Substitutions in an antibody Fv against a winged helix-turn-helix domain

The site posed a problem of mixed chemistry. Acidic, basic, hydroxyl-bearing and hydrophobic side chains lay close together across helices and loops, so a group that suited one patch could be out of place on the next. The target was a winged helix-turn-helix domain-containing protein from Paenibacillus macerans.

Target sequence: MKNDLPCALSHSEILLLTRLTENLGHIVRYNELLSVLFTEISVSDLQVYISRLRKKIEENPRKPKYLISIKGIGYMLMANRK

Starting Fv sequences: VH: QVQLQQPGTDLVKPGASVKLSCKASGYTFTDYYMHWVKQRPGQGLEWIGNILPDIGKINQNEKFKNKATLTVDKSSSTAYMHLSSLTSEDSAVYYCAIKKRPGSYWGQGTTLTVSS VL: DIVMTQSQKFMSTSVGDRVSVTCKASQNIQNVLAWYQQKPGQSPKALIYSASNRASGVPDRFTGSGSGTDFTLTISDVQSEDLTEYFCEQSYESTRTFGGGTKLEIK

In silico complex, binder last:
């Protein structure tokens, strides 16, 4: 999460993050993530929304620690164990 | 209430270019692809392409890749479509639209007439 | 591109009837199909998304069904305002395509 500037999540980003959080530590398949959205997009377009979400929750979006791609399958949100 | 405002008409000469506008309000402009659709008189709907305003990501119908250029101005929540090298084949109503469940929202359309 | 075919360009019906408009996709599009209504001189209006879900404010007499390649919009108890044109659209792939349209006319 960015700490030096508040970042509001869009409605689509909230929907994606909610489903990922409900399945913390488990893979959420592409079609399941697409099913929660209010907009109709392709699987390739989903990556655009994930990239936006990473820019808001990752310290380095190009090297994500929390929102991990599982190529060809889906995405997974990792727990921060402290 | 989602609203998409388009100018009602535009008259242009063959060979010219035109920039059609679509001003959006009532939703988060950057979170939804803006679609552009062509409809010639008495004919069906033809999808031109879309753009995601946040990052400018474009998906475009191959038929229109050398005809139409899609852009946005995020500060004014306005989408634009530039049409080049106009011919009579380009005379049509052009709609902008978004898909936001449980619906979709369309502008009223701009009627473009290409005439000498 | 995925071709969307509405084989009947015109259909005759009467107020109070049940009518079904069909749309066929050239390949499997799962349920990623929308139906639109368009009155003369107006922009399209969403009726159905995801093949069977009614859009906001759409009367119960409009129902969508089908999946894969064959889709149907059914209008029960046709009203006079329903005598207009209907289009299907797929959003399964990035390049969207529309059916050619079906006009409902009074018998």
């Amino acid at each position: 999460m960015k700490n030096d500037l508040p970042c509001a999540l869009s409605h689509s980003e909230i929907l994606l993050l909610t489903r990922l959080t409900e399945n913390l530590g488990h893979i959420v398949r592409y079609n399941e993530l697409l099913s929660v959205l209010f907009t109709e997009i392709s699987v390739s377009d989903l990556q655009v929304y994930i990239s936006r979400l990473r820019k808001k929750i990752e310290e380095n979006p190009r090297k994500p620690k929390y929102l991990i791609s599982i190529k060809g399958i889906g995405y997974m949100l990792m727990a921060n164990r402290k | 209430q989602v609203q998409l405002q388009q100018p009602g008409t535009d008259l242009v000469k063959p060979g010219a270019s035109v920039k059609l506008s679509c001003k959006a309000s009532g939703y988060t402009f950057t979170d939804y692809y803006m679609h552009w659709v062509k409809q010639r008189p008495g004919q069906g709907l033809e999808w031109i392409g879309n753009i995601l305003p946040d990052i400018g990501k474009i998906n475009q119908n191959e038929k229109f890749k050398n005809k139409a250029t899609l852009t946005v101005d995020k500060s004014s929540s306005t989408a634009y479509m530039h049409l080049s090298s106009l011919t009579s084949e380009d005379s049509a109503v052009y709609y902008c639209a978004i898909k936001k469940r449980p619906g979709s929202y369309w502008g009223q359309g701009t009627t473009l007439t290409v005439s000498s | 591109d995925i071709v969307m075919t509405q084989s009947q360009k015109f259909m005759s019906t009467s107020v109070g009837d049940r009518v079904s408009v069909t749309c066929k996709a050239s390949q499997n599009i799962q349920n990623v199909l929308a139906w639109y209504q368009q009155k003369p001189g107006q922009s399209p209006k969403a009726l159905i998304y995801s093949a069977s879900n009614r859009a906001s404010g759409v009367p119960d007499r409009f129902t969508g069904s089908g999946s894969g390649t064959d889709f149907t919009l059914t209008i029960s108890d046709v009203q006079s305002e329903d005598l207009t044109e209907y289009f299907c659209e797929q959003s399964y792939e990035s390049t969207r395509t529309f059916g050619g349209g079906t006009k409902l006319e009074i018998k």

All structures were predicted, and the binding outcomes were computed from them rather than measured. HC and LC denote the antibody's heavy and light chains, each numbered sequentially, and residues without either label belong to the target. Each mutant was made from and compared with the baseline, the best design up to that point. The first baseline was the starting Fv, which the model could not place reliably on the target.

1. HC lysine 99 to histidine, in CDR-H3, came out behind in the prediction. A long, charged side chain gave way to a shorter, mostly neutral ring. Neither design had a dependable binding mode, so no particular contact could be blamed.

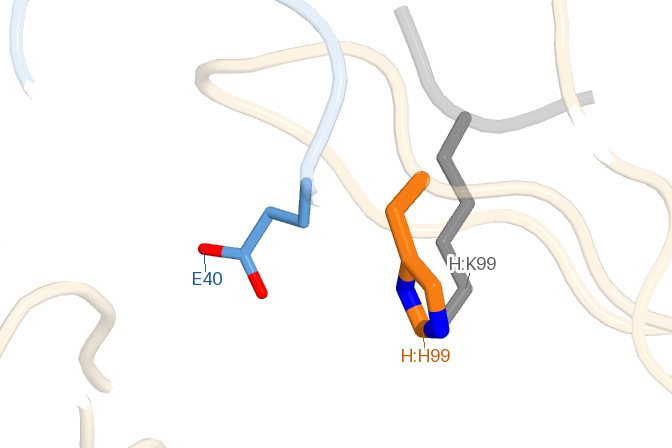
HC lysine 99 to histidine is shown with target Glu40, with the old side chain in gray, the new one in orange and target residues in blue. These views use one predicted model apiece and draw its polar contacts as dashes; the text follows the consensus of the predictions, so the two can differ.

2. With HC lysine 99 to leucine, the Fv was less likely to bind, by the model. Its placement again remained uncertain. Both replacements gave up the lysine's reach and positive charge, either of which may have mattered, and HC Lys99 stayed.

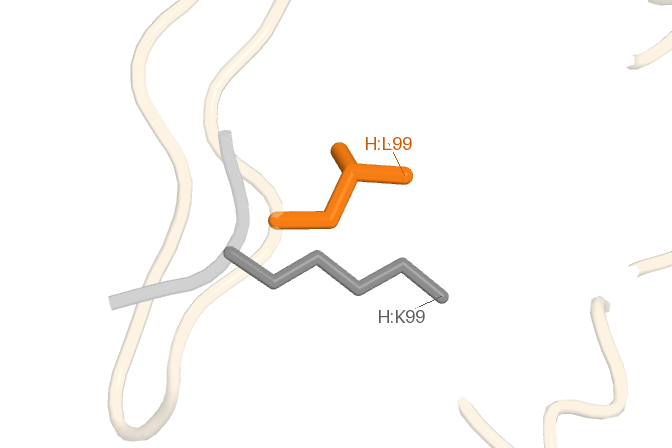
HC lysine 99 to leucine is shown with the old binder laid onto the new pose and no target residue close enough to draw.

3. Together, HC tyrosine 32 to asparagine in CDR-H1 and HC leucine 52 to isoleucine in CDR-H2 were expected to reduce affinity. The first removed an aromatic ring, and the second moved a branch closer to the backbone. No reliable complex emerged to explain the result, and the two effects could not be separated.

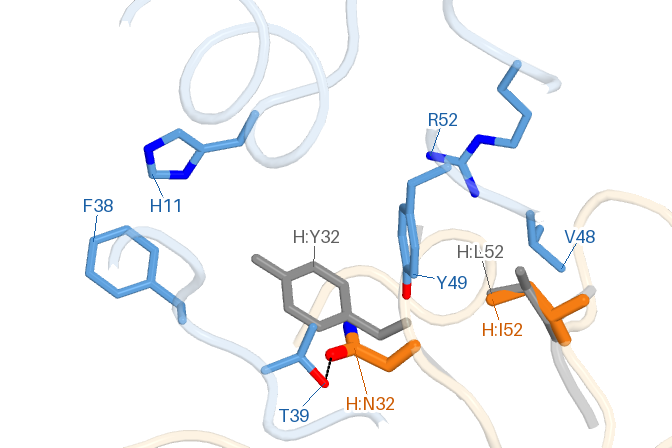
HC tyrosine 32 to asparagine and HC leucine 52 to isoleucine are shown with target residues including Phe38, Thr39, Val48 and Tyr49.

4. LC serine 94 to alanine, in CDR-L3, left the prediction about level. Because the binding mode was unresolved with or without the hydroxyl, this said little about its value in a settled interface. The starting Fv remained the baseline.

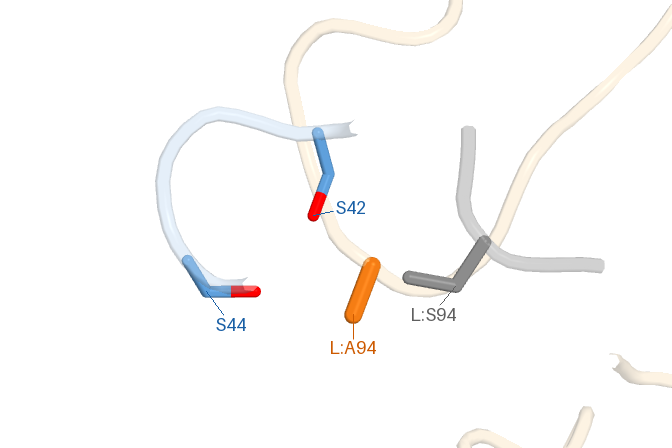
LC serine 94 to alanine is shown with target Ser42 and Ser44.

5. HC lysine 57 to asparagine, in CDR-H2, came out ahead in the prediction and became the baseline. The Fv now had a well-defined position, with HC Asn57 resting against Val48 on a target helix. A compact, neutral side chain plausibly suited that hydrophobic spot better than a long, charged one, although the earlier uncertainty prevented a direct comparison of contacts.

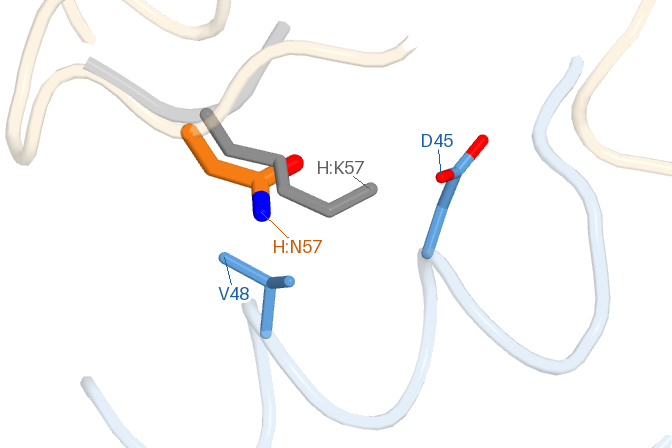
HC lysine 57 to asparagine is shown with target Asp45 and Val48.

6. HC aspartate 31 to serine, in CDR-H1, was expected to reduce affinity sharply. The aspartate had hydrogen-bonded to Ser10 and to the side chain and backbone of Ser12, against which it also packed. It had formed a salt bridge with Arg52 as well, while its backbone bonded to Tyr49. The mutant lost its defined placement, suggesting that a small hydroxyl could not replace a carboxylate amid these hydrogen-bond donors.

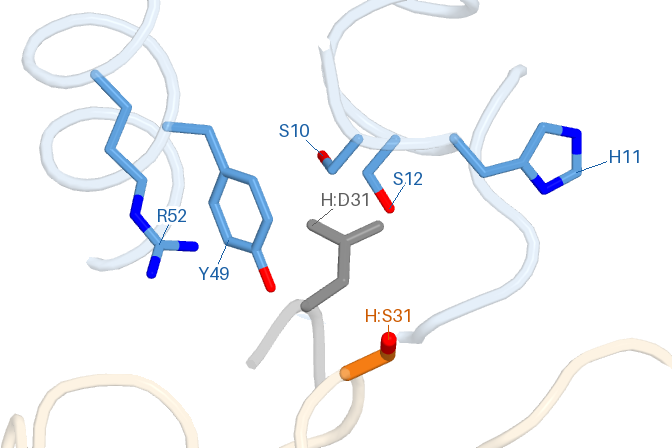
HC aspartate 31 to serine is shown with target Ser10, His11, Ser12, Tyr49 and Arg52.

7. Predicted binding was essentially unchanged by HC tyrosine 32 to phenylalanine. Either ring lay against Thr39 in a target loop, so the contact apparently depended on the ring and had little need of the hydroxyl. The baseline kept its tyrosine.

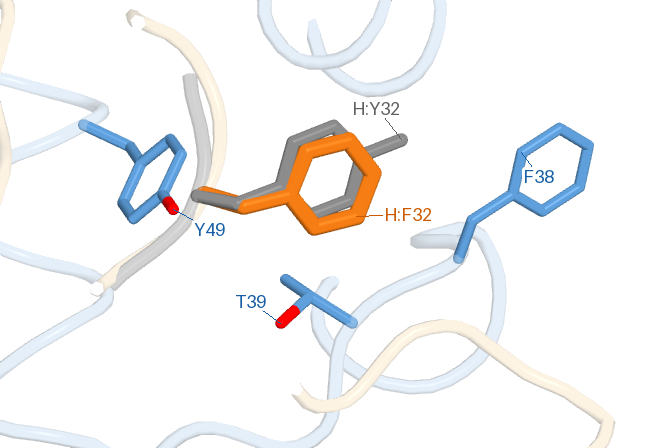
HC tyrosine 32 to phenylalanine is shown with target Phe38, Thr39 and Tyr49.

8. HC aspartate 54 to arginine, in CDR-H2, made binding far less likely, by the model. The aspartate had sat against Arg52 and formed a salt bridge with it, whereas the mutant had no dependable orientation. Reversing the charge presumably replaced that attraction with repulsion, and added bulk besides.

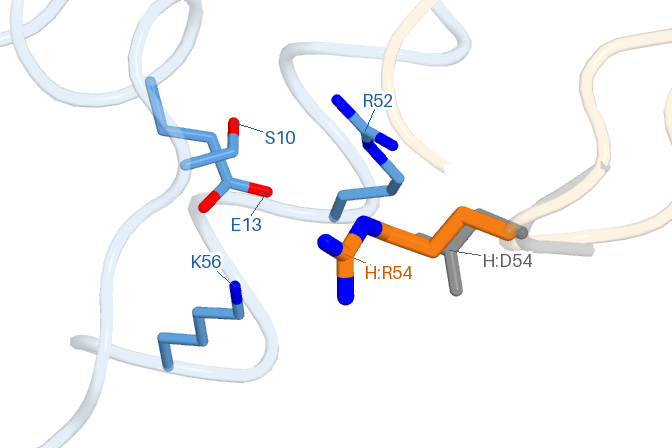
HC aspartate 54 to arginine is shown laid onto the earlier design's pose, with target Ser10, Glu13, Arg52 and Lys56.

9. A mutant combining HC lysine 100 to arginine in CDR-H3 with LC glutamate 93 to aspartate in CDR-L3 came out about even in the prediction. Both substitutions preserved charge at the fringe of the interface, where the HC residue only grazed Phe38 and the LC residue only grazed Ser42, before and after. Neighboring LC Ser94 lost its hydrogen bonds to Ser42 and Ser44, with no evident net cost. Neither substitution was kept.

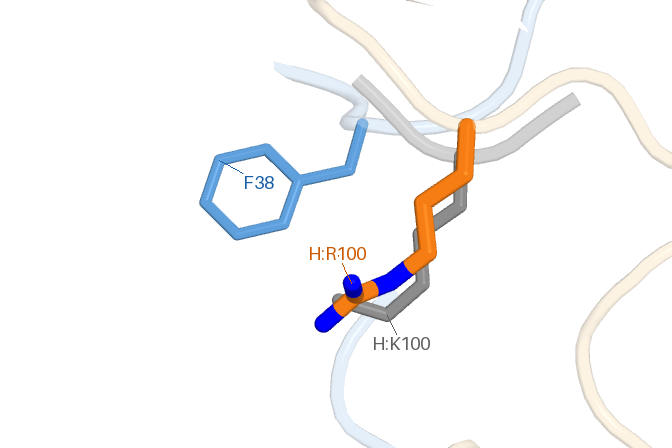
HC lysine 100 to arginine is shown with target Phe38.

10. HC asparagine 59 to glutamate, in CDR-H2, fell far behind in the prediction. The asparagine had hydrogen-bonded to Asp45, and the mutant could no longer be placed with confidence. Glutamate lacks the amide's donor group and would bring negative charge toward the target's carboxylate, which probably explained the loss.

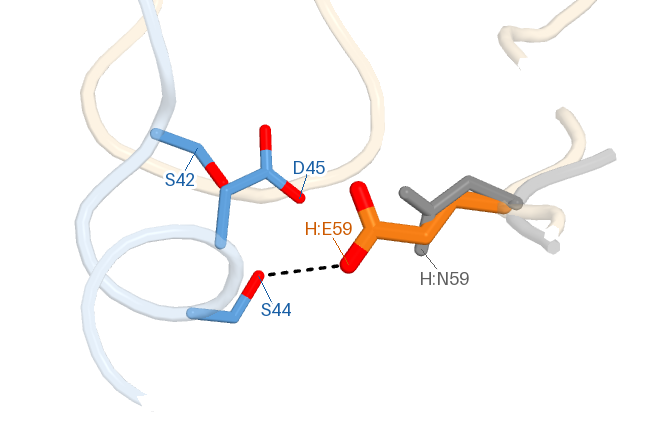
HC asparagine 59 to glutamate is shown with target Ser42, Ser44 and Asp45.

11. For HC aspartate 31 to proline, the model expected reduced affinity. A defined complex survived, but proline made only glancing contact with Thr39 and Tyr49 in place of the aspartate's polar network. HC Thr30 also lost its backbone hydrogen bond to Arg52, and HC Tyr33 and HC Leu52 came away from Tyr49. LC Tyr92 gained packing and a backbone-to-backbone hydrogen bond with Val43, which apparently did not make up for these losses.

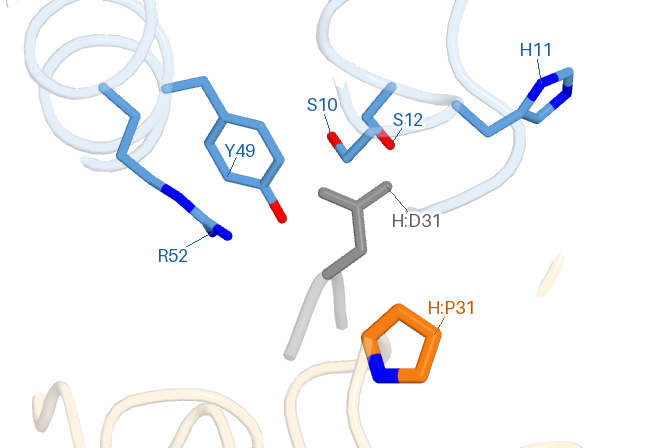
HC aspartate 31 to proline is shown with target Ser10, His11, Ser12, Tyr49 and Arg52.

12. HC glycine 103 to phenylalanine, in CDR-H3, left the Fv less likely to bind, by the model. The glycine had made no consistent contact with the target, yet the mutant's binding mode became uncertain. Contacts did not explain this, though a bulky ring may have disturbed the loop.

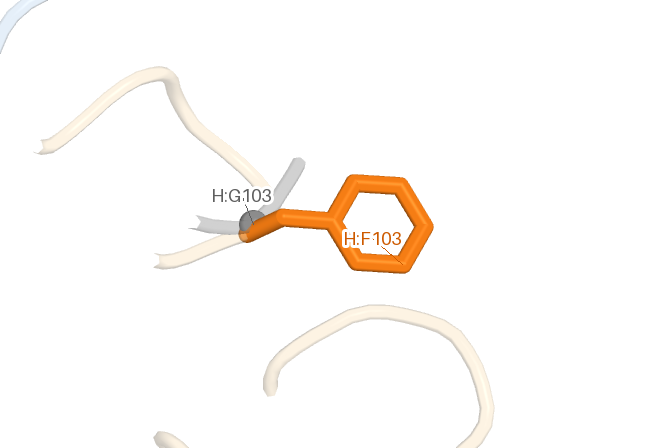
HC glycine 103 to phenylalanine is shown with no target residue close enough to draw.

13. HC aspartate 31 to tyrosine came out well behind in the prediction, by a large margin. No reliable complex remained to show any replacement for the bonds to Ser10, Ser12 and Arg52. Serine, proline and tyrosine differ widely in shape, so their shared lack of a carboxylate was the simplest explanation for all three setbacks.

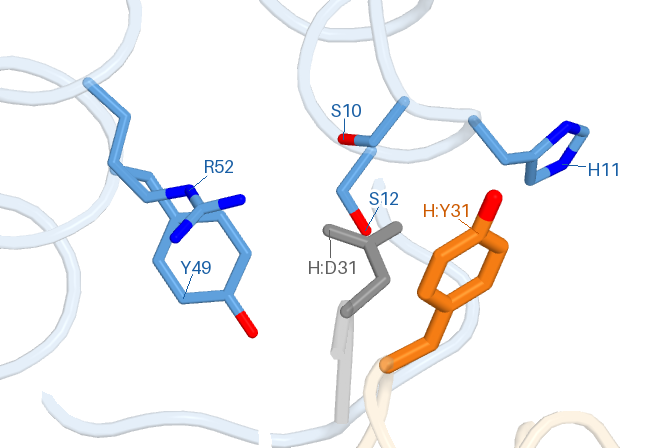
HC aspartate 31 to tyrosine is shown with target Ser10, His11, Ser12, Tyr49 and Arg52.

14. LC valine 32 to glutamine, in CDR-L1, was expected to enhance affinity greatly and was carried into the baseline. Valine had made no lasting contact, whereas glutamine hydrogen-bonded to the backbone of Ile41. LC Ser91 also came to rest against Glu40. The longer side chain, tipped with a neutral amide, seemed to reach a polar group on this target loop that valine had no means of engaging.

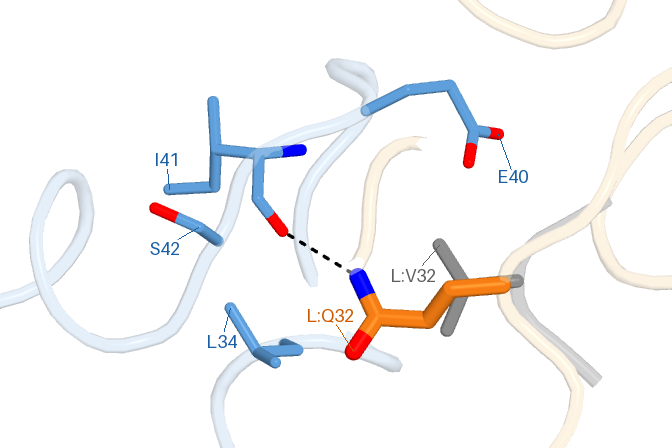
LC valine 32 to glutamine is shown with target Leu34, Glu40, Ile41 and Ser42.

15. With HC proline 102 to tyrosine in CDR-H3 and LC glutamine 32 to glutamate, binding became much less likely, by the model. The proline had made no regular contact, the glutamine had bonded to the Ile41 backbone, and the mutant had no settled position. Glutamate may have been unable to keep that bond, or been repelled by nearby Glu40. Replacing proline could equally have reshaped CDR-H3, so neither substitution could be singled out.

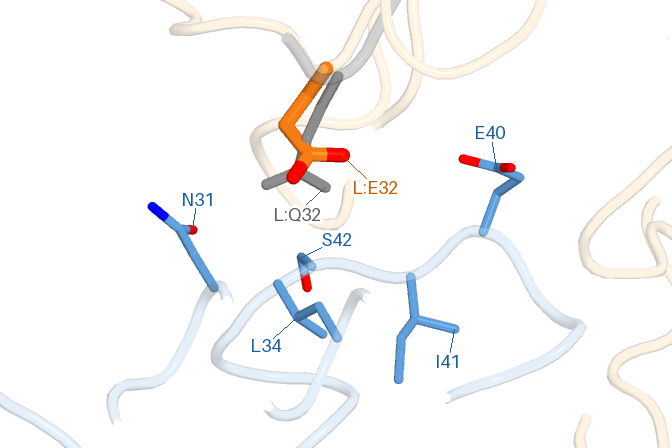
LC glutamine 32 to glutamate is shown laid onto the earlier design's pose, with target residues including Glu40, Ile41 and Ser42.

16. The prediction put HC isoleucine 55 to valine, in CDR-H2, ahead, making it the new baseline. Isoleucine had leaned on Val48, while the smaller valine lay against Arg52, a turn further along the helix. HC Asp54 now sat close to the like charge of Glu13. A better fit against the arginine may have outweighed that repulsion.

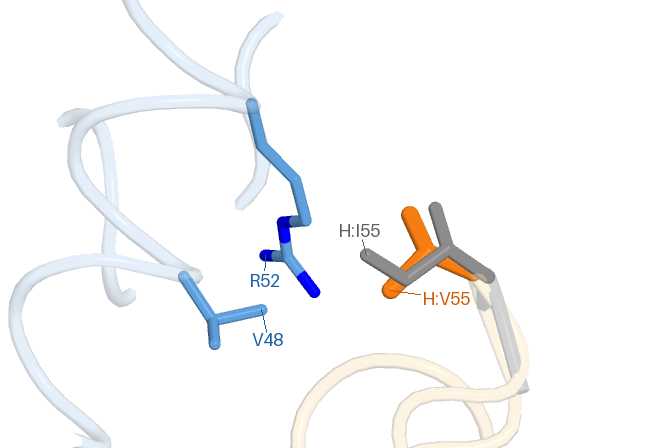
HC isoleucine 55 to valine is shown with target Val48 and Arg52.

17. HC asparagine 57 to histidine and HC glycine 103 to glutamine were jointly expected to enhance affinity, and both entered the baseline. Histidine kept the asparagine's packing against Val48, perhaps with a broader face. Glutamine, like the glycine, stayed out of regular contact, though unlike phenylalanine it was compatible with a defined complex in this background. The contacts did not reveal which substitution was responsible.

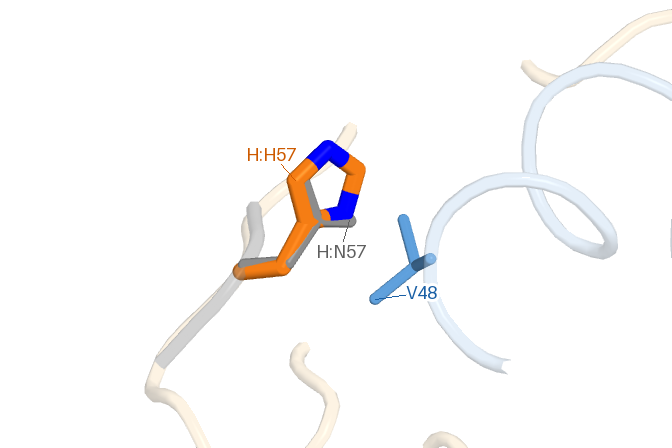
HC asparagine 57 to histidine is shown with target Val48.

18. LC serine 94 to aspartate came out behind in the prediction. Serine had hydrogen-bonded to Ser42, Ser44 and Asp45. Aspartate kept the bonds to the serines but faced Asp45 with a like charge. HC Tyr33 gained a hydrogen bond to Asp45, yet trading a donor for a repelling carboxylate probably cost more.

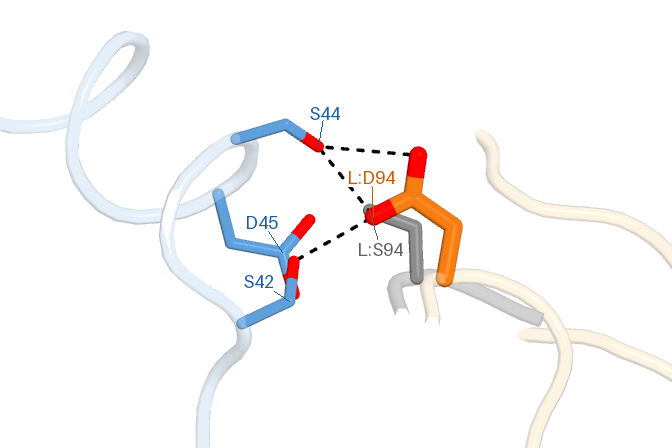
LC serine 94 to aspartate is shown with target Ser42, Ser44 and Asp45.

The best design was mutant 17, which came out far ahead of the start in the prediction and had a confidently modelled interface. It carried HC isoleucine 55 to valine, HC lysine 57 to histidine, HC glycine 103 to glutamine and LC valine 32 to glutamine.

Final Fv sequences: VH: QVQLQQPGTDLVKPGASVKLSCKASGYTFTDYYMHWVKQRPGQGLEWIGNILPDVGHINQNEKFKNKATLTVDKSSSTAYMHLSSLTSEDSAVYYCAIKKRPQSYWGQGTTLTVSS VL: DIVMTQSQKFMSTSVGDRVSVTCKASQNIQNQLAWYQQKPGQSPKALIYSASNRASGVPDRFTGSGSGTDFTLTISDVQSEDLTEYFCEQSYESTRTFGGGTKLEIK

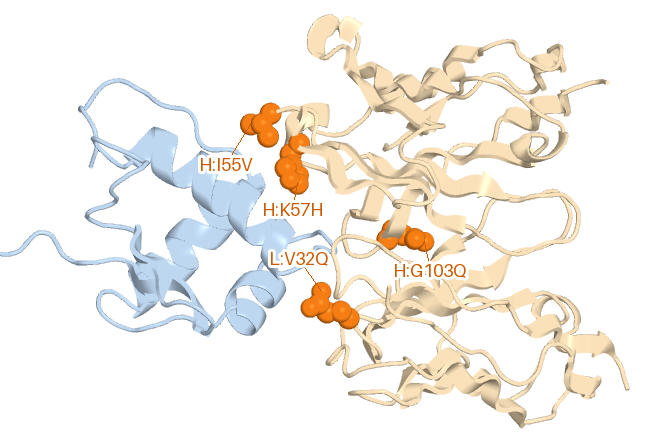
The whole final complex is shown with the target in pale blue, the binder in pale orange and side chains that differ from the start as orange spheres.

The predictions favored a binder that treated each patch of this target differently. Around Arg52 they favored carboxylates, with HC Asp31 also engaging Ser10 and Ser12, and HC Asp54 adding a salt bridge. Asp45 called for hydrogen-bond donors and positive charge, supplied by HC Asn59, LC Ser94 and LC Arg96. The helical face bearing Val48, Tyr49 and Arg52 suited packing by HC His57, HC Tyr33, HC Leu52 and HC Val55.

On the loop from Leu37 to Ser42, the predictions favored a neutral amide at LC position 32 to reach the Ile41 backbone, and accepted either tyrosine or phenylalanine at HC position 32 against Thr39. HC Lys99 contacted Thr39 and Glu40, while HC Arg101 bonded to the loop's backbone and paired with Glu40. The roles of HC Arg101, HC Tyr33 and LC Arg96 rested on modelled contacts alone, since none was varied. The changes to avoid, by the model, were removing the carboxylate at HC position 31, reversing the charge at HC position 54, placing acids opposite Asp45, replacing HC Lys99 with histidine or leucine, and putting phenylalanine at HC position 103.